The target is a DUF4352 domain-containing protein from Streptomyces.

Target sequence: MASSPPPAADVAAFGRTQRYDDGVEVTVSAPVAFTPSAAAAGHTAGNKAVTLQVTVRNGGGERLELAVVQVRARDGEGREASRVFDAEPDLGTGLSGTLLPGRKAVAAYGFDVPPTTDALLDVEVQIGFERPALFWSGTVE

Starting nanobody, numbered sequentially along the chain: QVQLVESGGGLVQPGRSLRLSCAASGYTISLLFMAWYRQAPGKQRELVASIYPDGDTDYADSVKGRFTISRDNGKNTVYLQMNSLKPEDTAVYYCNVLRGGYWGQGTQVTVSS

Predicted structure:
């Protein structure tokens, strides 16, 4: 059985926290498969719907607007996964509002992943235009 | 395939303690944001405590200082230690992935004199 190599130094394993120089910290959980409800939007039959959570902690000294947080996912073949929206689990638009210094926020994100044999997912978090993107990679639970 | 099983509830007098367990299968809880919720009769389900992959925790104001969430990654189990129980803690307690959509049967906690 071959295992995946550890992520590169600038790509974290799921569950690990990455930190910007200004003290803003981001954590992405391992993606978990779920069965979308009949009311879900964005799911295509044959794809694997997954959910993951993103936490942002504002360790900086200034307010942080969470509407500028973008979360994207790609499968192990580089194909971008579309968002899935559902009421249960609560998979809405994601992080929102204003995060005061010293506070943290969490939101769940849904993605529709084409079937693959390796179950790998790459997740990118971008906070605004000036911070570099952060990456997590690993297997779907 | 994925299963979360709550246990450890019961009937206790005010001021006593209980420890709830949440055994997981099909998940690796150390990679997930795990949480305890509770639902009292006639009320909406509410978040009680959460534990993050890095070990950080968060608590509802009503339970701070009395409840402790923890986990044992080797047993793939999340715990809720509930001390100084009050009648208002009476509820069915559920574990889940934070903001998750799968709910088990829960475990009943009843605090009554």

All structures were modelled, and the binding outcomes drawn from them are predictions rather than measurements.

## Mutant 1: Y52F

Tyr52, in the binder's CDR2, lay against target Thr55 and Lys104. Y52F was a predicted regression from the starting design, which remained the template for further mutation. The mutant could not be placed reliably on the target. Since phenylalanine lacks only the hydroxyl, that group may have suited these polar neighbours.

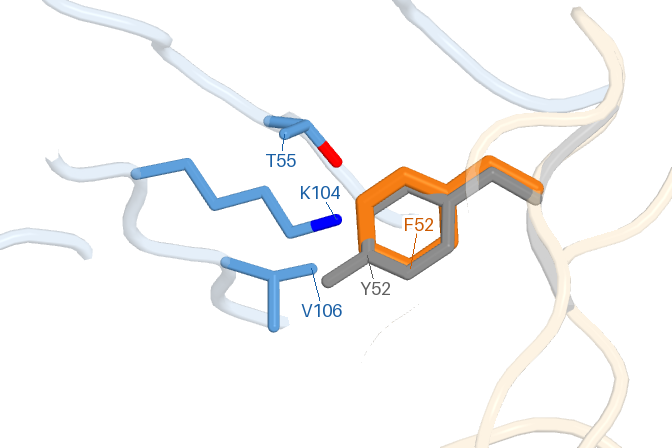
Y52F with target Thr55, Lys104 and Val106, showing the old side chain in gray, the new one in orange and target residues in blue. Here and below, any dashes link polar atoms that lie close in one sampled model; the discussion ignores those that don't recur across predictions.

## Mutant 2: G101I

Gly101, in the binder's CDR3, only grazed target Pro89. The G101I change seemed to hurt predicted binding and was dropped. No dependable complex emerged. A hydrophobic side chain branching close to the backbone may have fitted this part of the loop poorly.

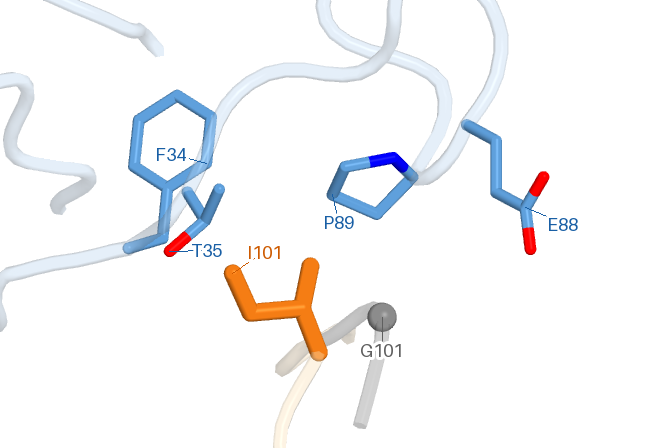
G101I with target Phe34, Thr35, Glu88 and Pro89.

## Mutant 3: P53S and Y102F

Binder Pro53, in CDR2, rested on target Gly15, and Tyr102, in CDR3, on target Phe34. With P53S and Y102F, affinity was estimated to be lower than the template's, and neither was kept. The binding mode was uncertain. Losing proline's rigidity or tyrosine's hydroxyl could have been responsible, but the pair did not separate these effects.

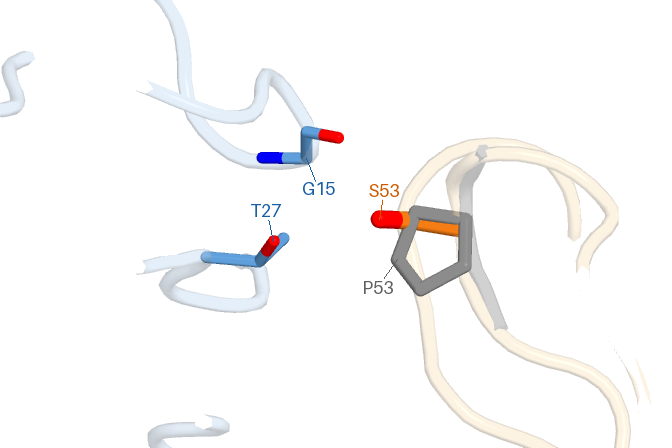
P53S, laid onto the earlier design's pose, with target Gly15 and Thr27.

## Mutant 4: F33V

Phe33, in the binder's CDR1, spread across the target's Thr27, Ser29, Gln53, Thr55 and Val106. Given F33V, predicted binding rose sharply, and this mutant became the template.

Val33 touched only Gln53, and its backbone hydrogen-bonded to that residue. Elsewhere, binder Tyr52 gained contact with target Val106, and binder Arg99 with target Ala108. The bulky ring had probably held the binder away from this largely polar surface, so that a smaller side chain let the neighbouring loops settle closer.

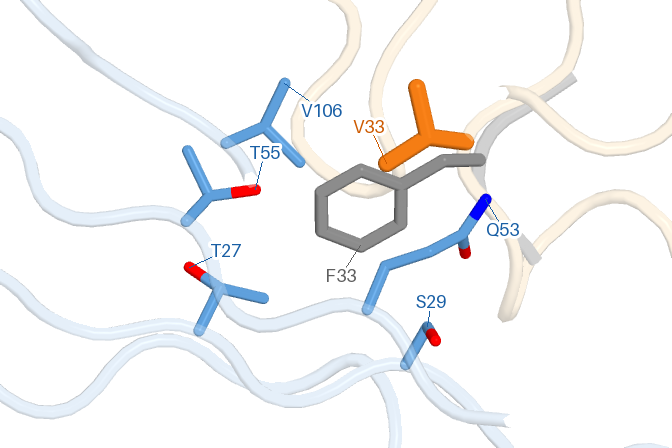
F33V with target Thr27, Ser29, Gln53, Thr55 and Val106.

## Mutant 5: T28S

Binder Thr28, in CDR1, hydrogen-bonded to target Glu141. T28S marked a large predicted regression from the template, so threonine stayed. The model gave no trustworthy placement. Serine retains a hydroxyl, which suggests that threonine's methyl group mattered, perhaps by orienting the hydrogen bond or steadying the loop.

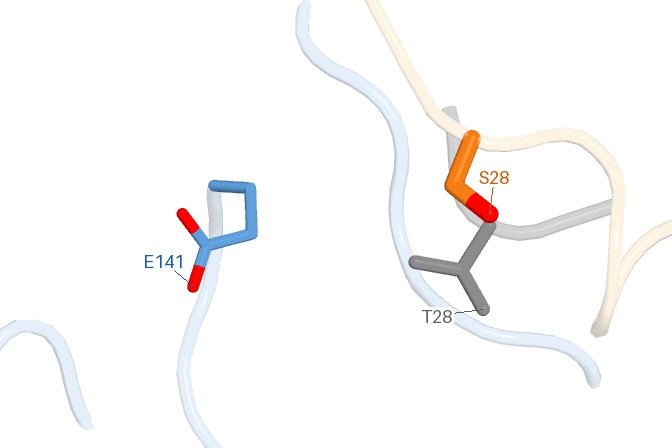
T28S with target Glu141.

## Mutant 6: Y52K and G101S

Binder Tyr52 now contacted target Thr55, Lys104 and Val106, while binder Gly101 brushed target Glu88 and Pro89. Together, Y52K and G101S appeared to hurt predicted binding badly, and both were discarded. No convincing complex formed in the model. Lysine would remove the ring and bring positive charge near target Lys104, although the serine might also have contributed.

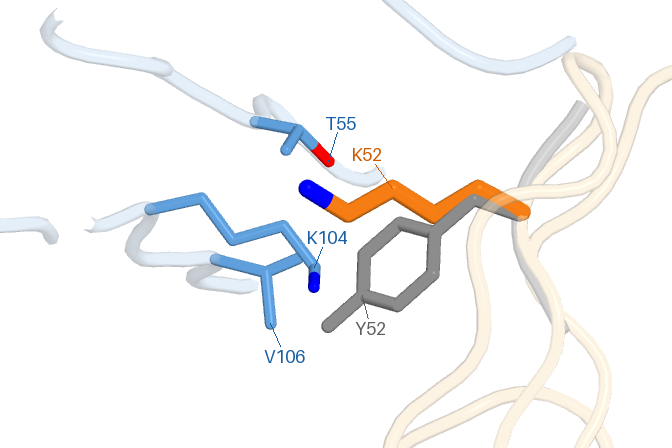
Y52K, laid onto the earlier design's pose, with target Thr55, Lys104 and Val106.

## Mutant 7: T28E and L98I

Binder Thr28 bonded to target Glu141. Binder Leu98, in CDR3, lay on target Val106 and made a backbone hydrogen bond to target Gln53. The affinity of the T28E and L98I mutant was estimated to be far below the template's, and it was set aside. Its position on the target was unresolved. Glutamate might have repelled Glu141, or isoleucine's branching might have disturbed the fit at Val106.

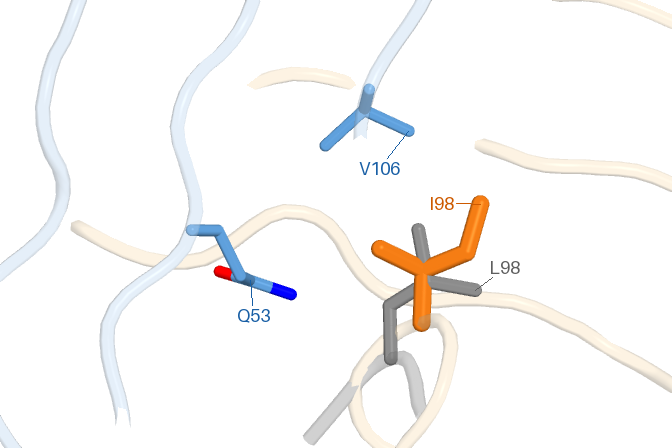
L98I with target Gln53 and Val106.

## Mutant 8: I29V

Ile29, in the binder's CDR1, had no persistent contact with the target. With I29V, predicted binding rose, and the mutation joined the template. Val29 made no lasting contact either, so the contacts did not explain the gain. An indirect effect on loop shape was possible.

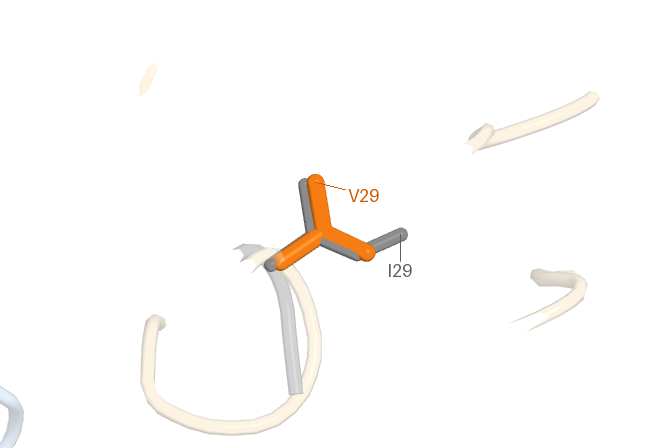
I29V, with no target residue close enough to be drawn.

## Mutant 9: L31D

Binder Leu31, in CDR1, nestled against target Ala30, with a hydrogen bond joining their backbones. L31D was a severe predicted regression and was not retained. The mutant found no reliable binding mode. Aspartate probably paid a price for shedding water beside a nonpolar residue that offered no compensating charge.

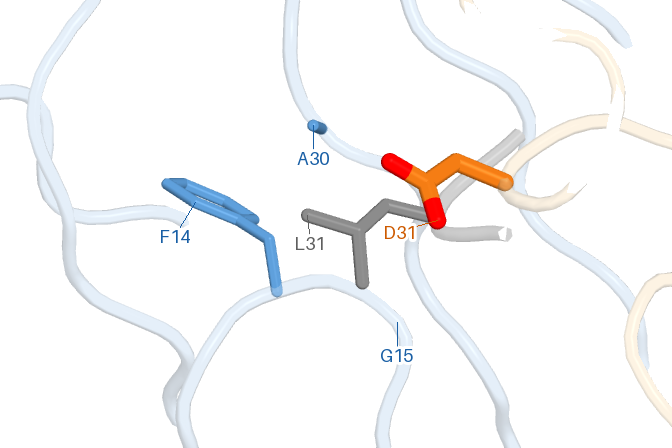
L31D with target Phe14, Gly15 and Ala30.

## Mutant 10: L31Y

The template still had Leu31 touching target Ala30 and paired with its backbone. The L31Y change seemed to hurt predicted binding, and leucine stayed. Tyr31 preserved both the packing and the hydrogen bond, so no lost contact accounted for the decline. Its ring may have supplied nonpolar surface that aspartate lacked, while fitting less well than leucine.

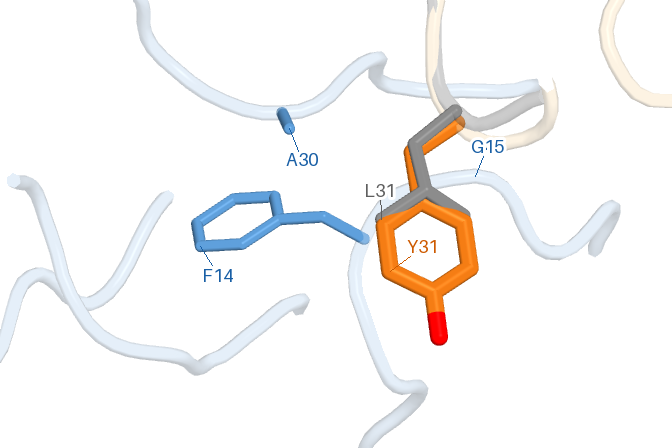
L31Y with target Phe14, Gly15 and Ala30.

## Mutant 11: Y52E

Binder Tyr52 covered target Thr55, Lys104 and Val106. The Y52E mutant's affinity was estimated to be much lower than the template's, which stood unchanged. Glu52 touched Lys104 and formed a salt bridge with it, but lost Thr55 and Val106. An ion pair apparently could not replace the ring's broad packing. Taken with Y52F, this suggested that both ring and hydroxyl were useful.

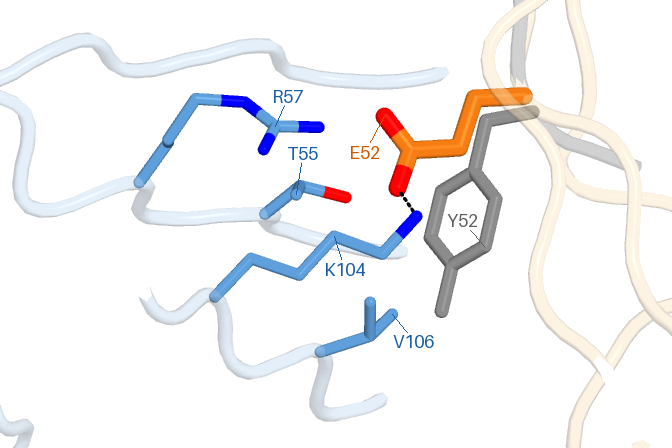
Y52E with target Thr55, Arg57, Lys104 and Val106.

## Mutant 12: G101N

Binder Gly101 made only glancing contact with target Glu88 and Pro89. Given G101N, predicted binding stayed about level, and glycine was kept. Asn101 reached target Phe34 and Pro89 and hydrogen-bonded to the backbone of target Thr35. However, Trp103, in the binder's framework, lost its hydrogen bond to target Glu88. Gains and loss may have cancelled. The site evidently had room for a side chain, so isoleucine's difficulty more likely lay in its shape or hydrophobicity.

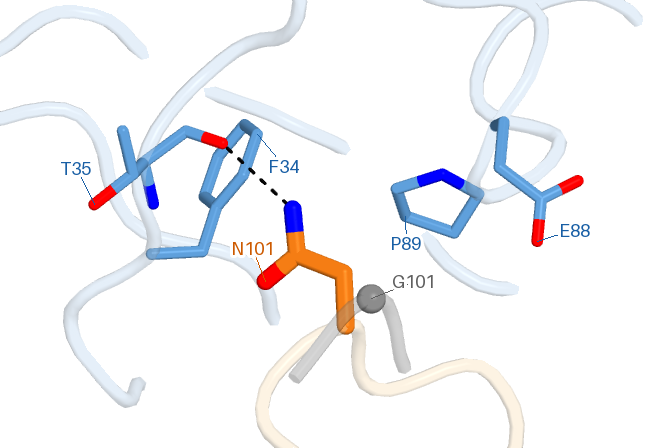
G101N with target Phe34, Thr35, Glu88 and Pro89.

## Mutant 13: L31S and G101W

Binder Leu31 sat on target Ala30, backbone bonded to backbone, and binder Gly101 skimmed target Glu88 and Pro89. Combining L31S and G101W produced a large predicted regression, and neither was carried forward. The complex could not be modelled with confidence. Serine may have offered too little nonpolar surface, or tryptophan too much bulk.

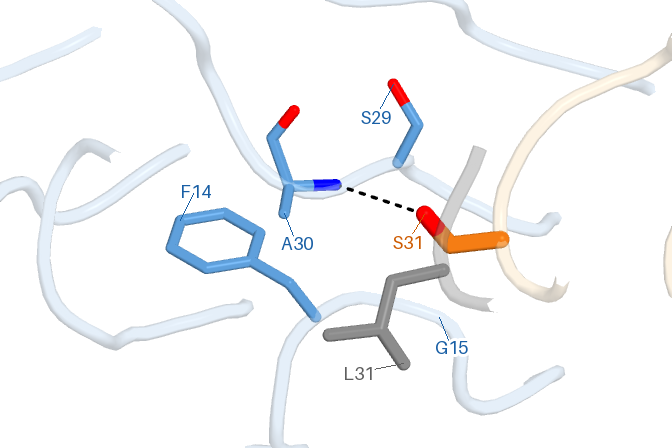
L31S with target Phe14, Gly15, Ser29 and Ala30.

## Mutant 14: R99K and Y102D

In the binder's CDR3, Arg99 formed a salt bridge with target Asp90 and touched target Ala108, while Tyr102 no longer had a consistent partner. R99K with Y102D seemed to help predicted binding, and both entered the template.

Lys99 kept the arginine's interactions, added a hydrogen bond between its backbone and that of Asp90, and reached target Ala107. Asp102 only brushed target Phe34. The closer fit at position 99 was a plausible explanation, but neither mutation was tested alone.

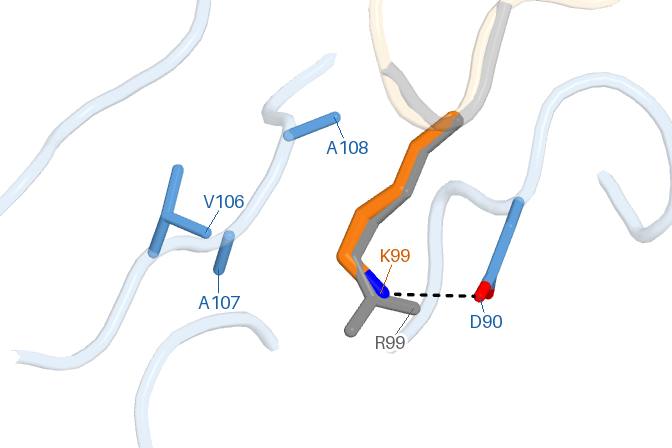
R99K with target Asp90, Val106, Ala107 and Ala108.

## Mutant 15: K99F

Binder Lys99 held target Asp90 through a salt bridge and a backbone hydrogen bond, and lay along target Ala107 and Ala108. The K99F mutant's affinity was estimated to be higher than the template's, and the mutation was adopted.

Phe99 gave up the salt bridge but kept the backbone bond, and its packing extended over target Asp90, Val106, Ala107 and Ala108. Covering the nonpolar stretch of this strand was probably worth more than the ion pair.

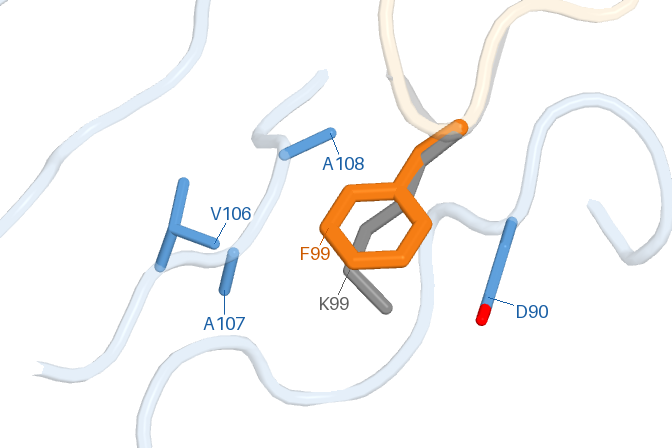
K99F with target Asp90, Val106, Ala107 and Ala108.

## What the predictions favor

The best design carried I29V, F33V, R99F (by way of lysine) and Y102D. It was predicted to bind far better than the starting nanobody, with a confidently modelled interface.

Final sequence: QVQLVESGGGLVQPGRSLRLSCAASGYTVSLLVMAWYRQAPGKQRELVASIYPDGDTDYADSVKGRFTISRDNGKNTVYLQMNSLKPEDTAVYYCNVLFGGDWGQGTQVTVSS

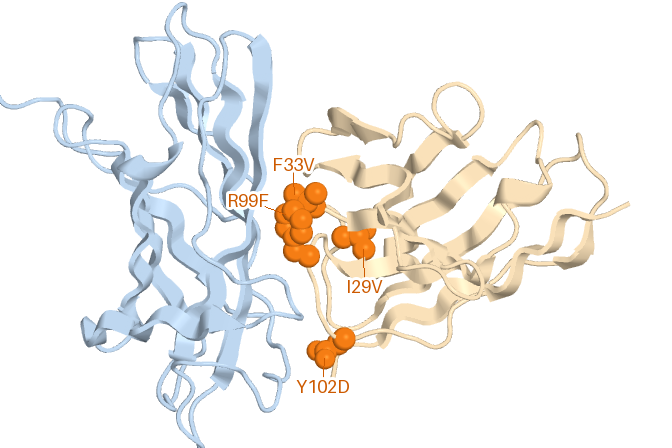
The final complex, with the target in pale blue, the binder in pale orange and side chains that differ from the start as orange spheres.

In CDR1, the predictions favored Thr28 at target Glu141, Leu31 at target Ala30, and compact Val33 at target Gln53. Binder Tyr27 and Leu32 covered target Val32, and valine was preferred at position 29, away from the contacts.

In CDR2, they favored Tyr52 across target Thr55, Lys104 and Val106. Binder Asp54, Asp56 and Asp58 supplied negative charge to the patch formed by target Arg57 and Lys104, though they were never varied. In CDR3, Leu98 and aromatic Phe99 covered the target's nonpolar stretch from Val106 to Ala108, with backbone hydrogen bonds to Gln53 and Asp90. Framework Arg45 and Trp103, also unvaried, engaged target Glu88.

The predictions argued against phenylalanine's bulk at binder position 33, serine at 28, aspartate or tyrosine at 31, phenylalanine or glutamate at 52, and isoleucine at 101. At both 52 and 99, they favored a well-fitting ring over a salt bridge.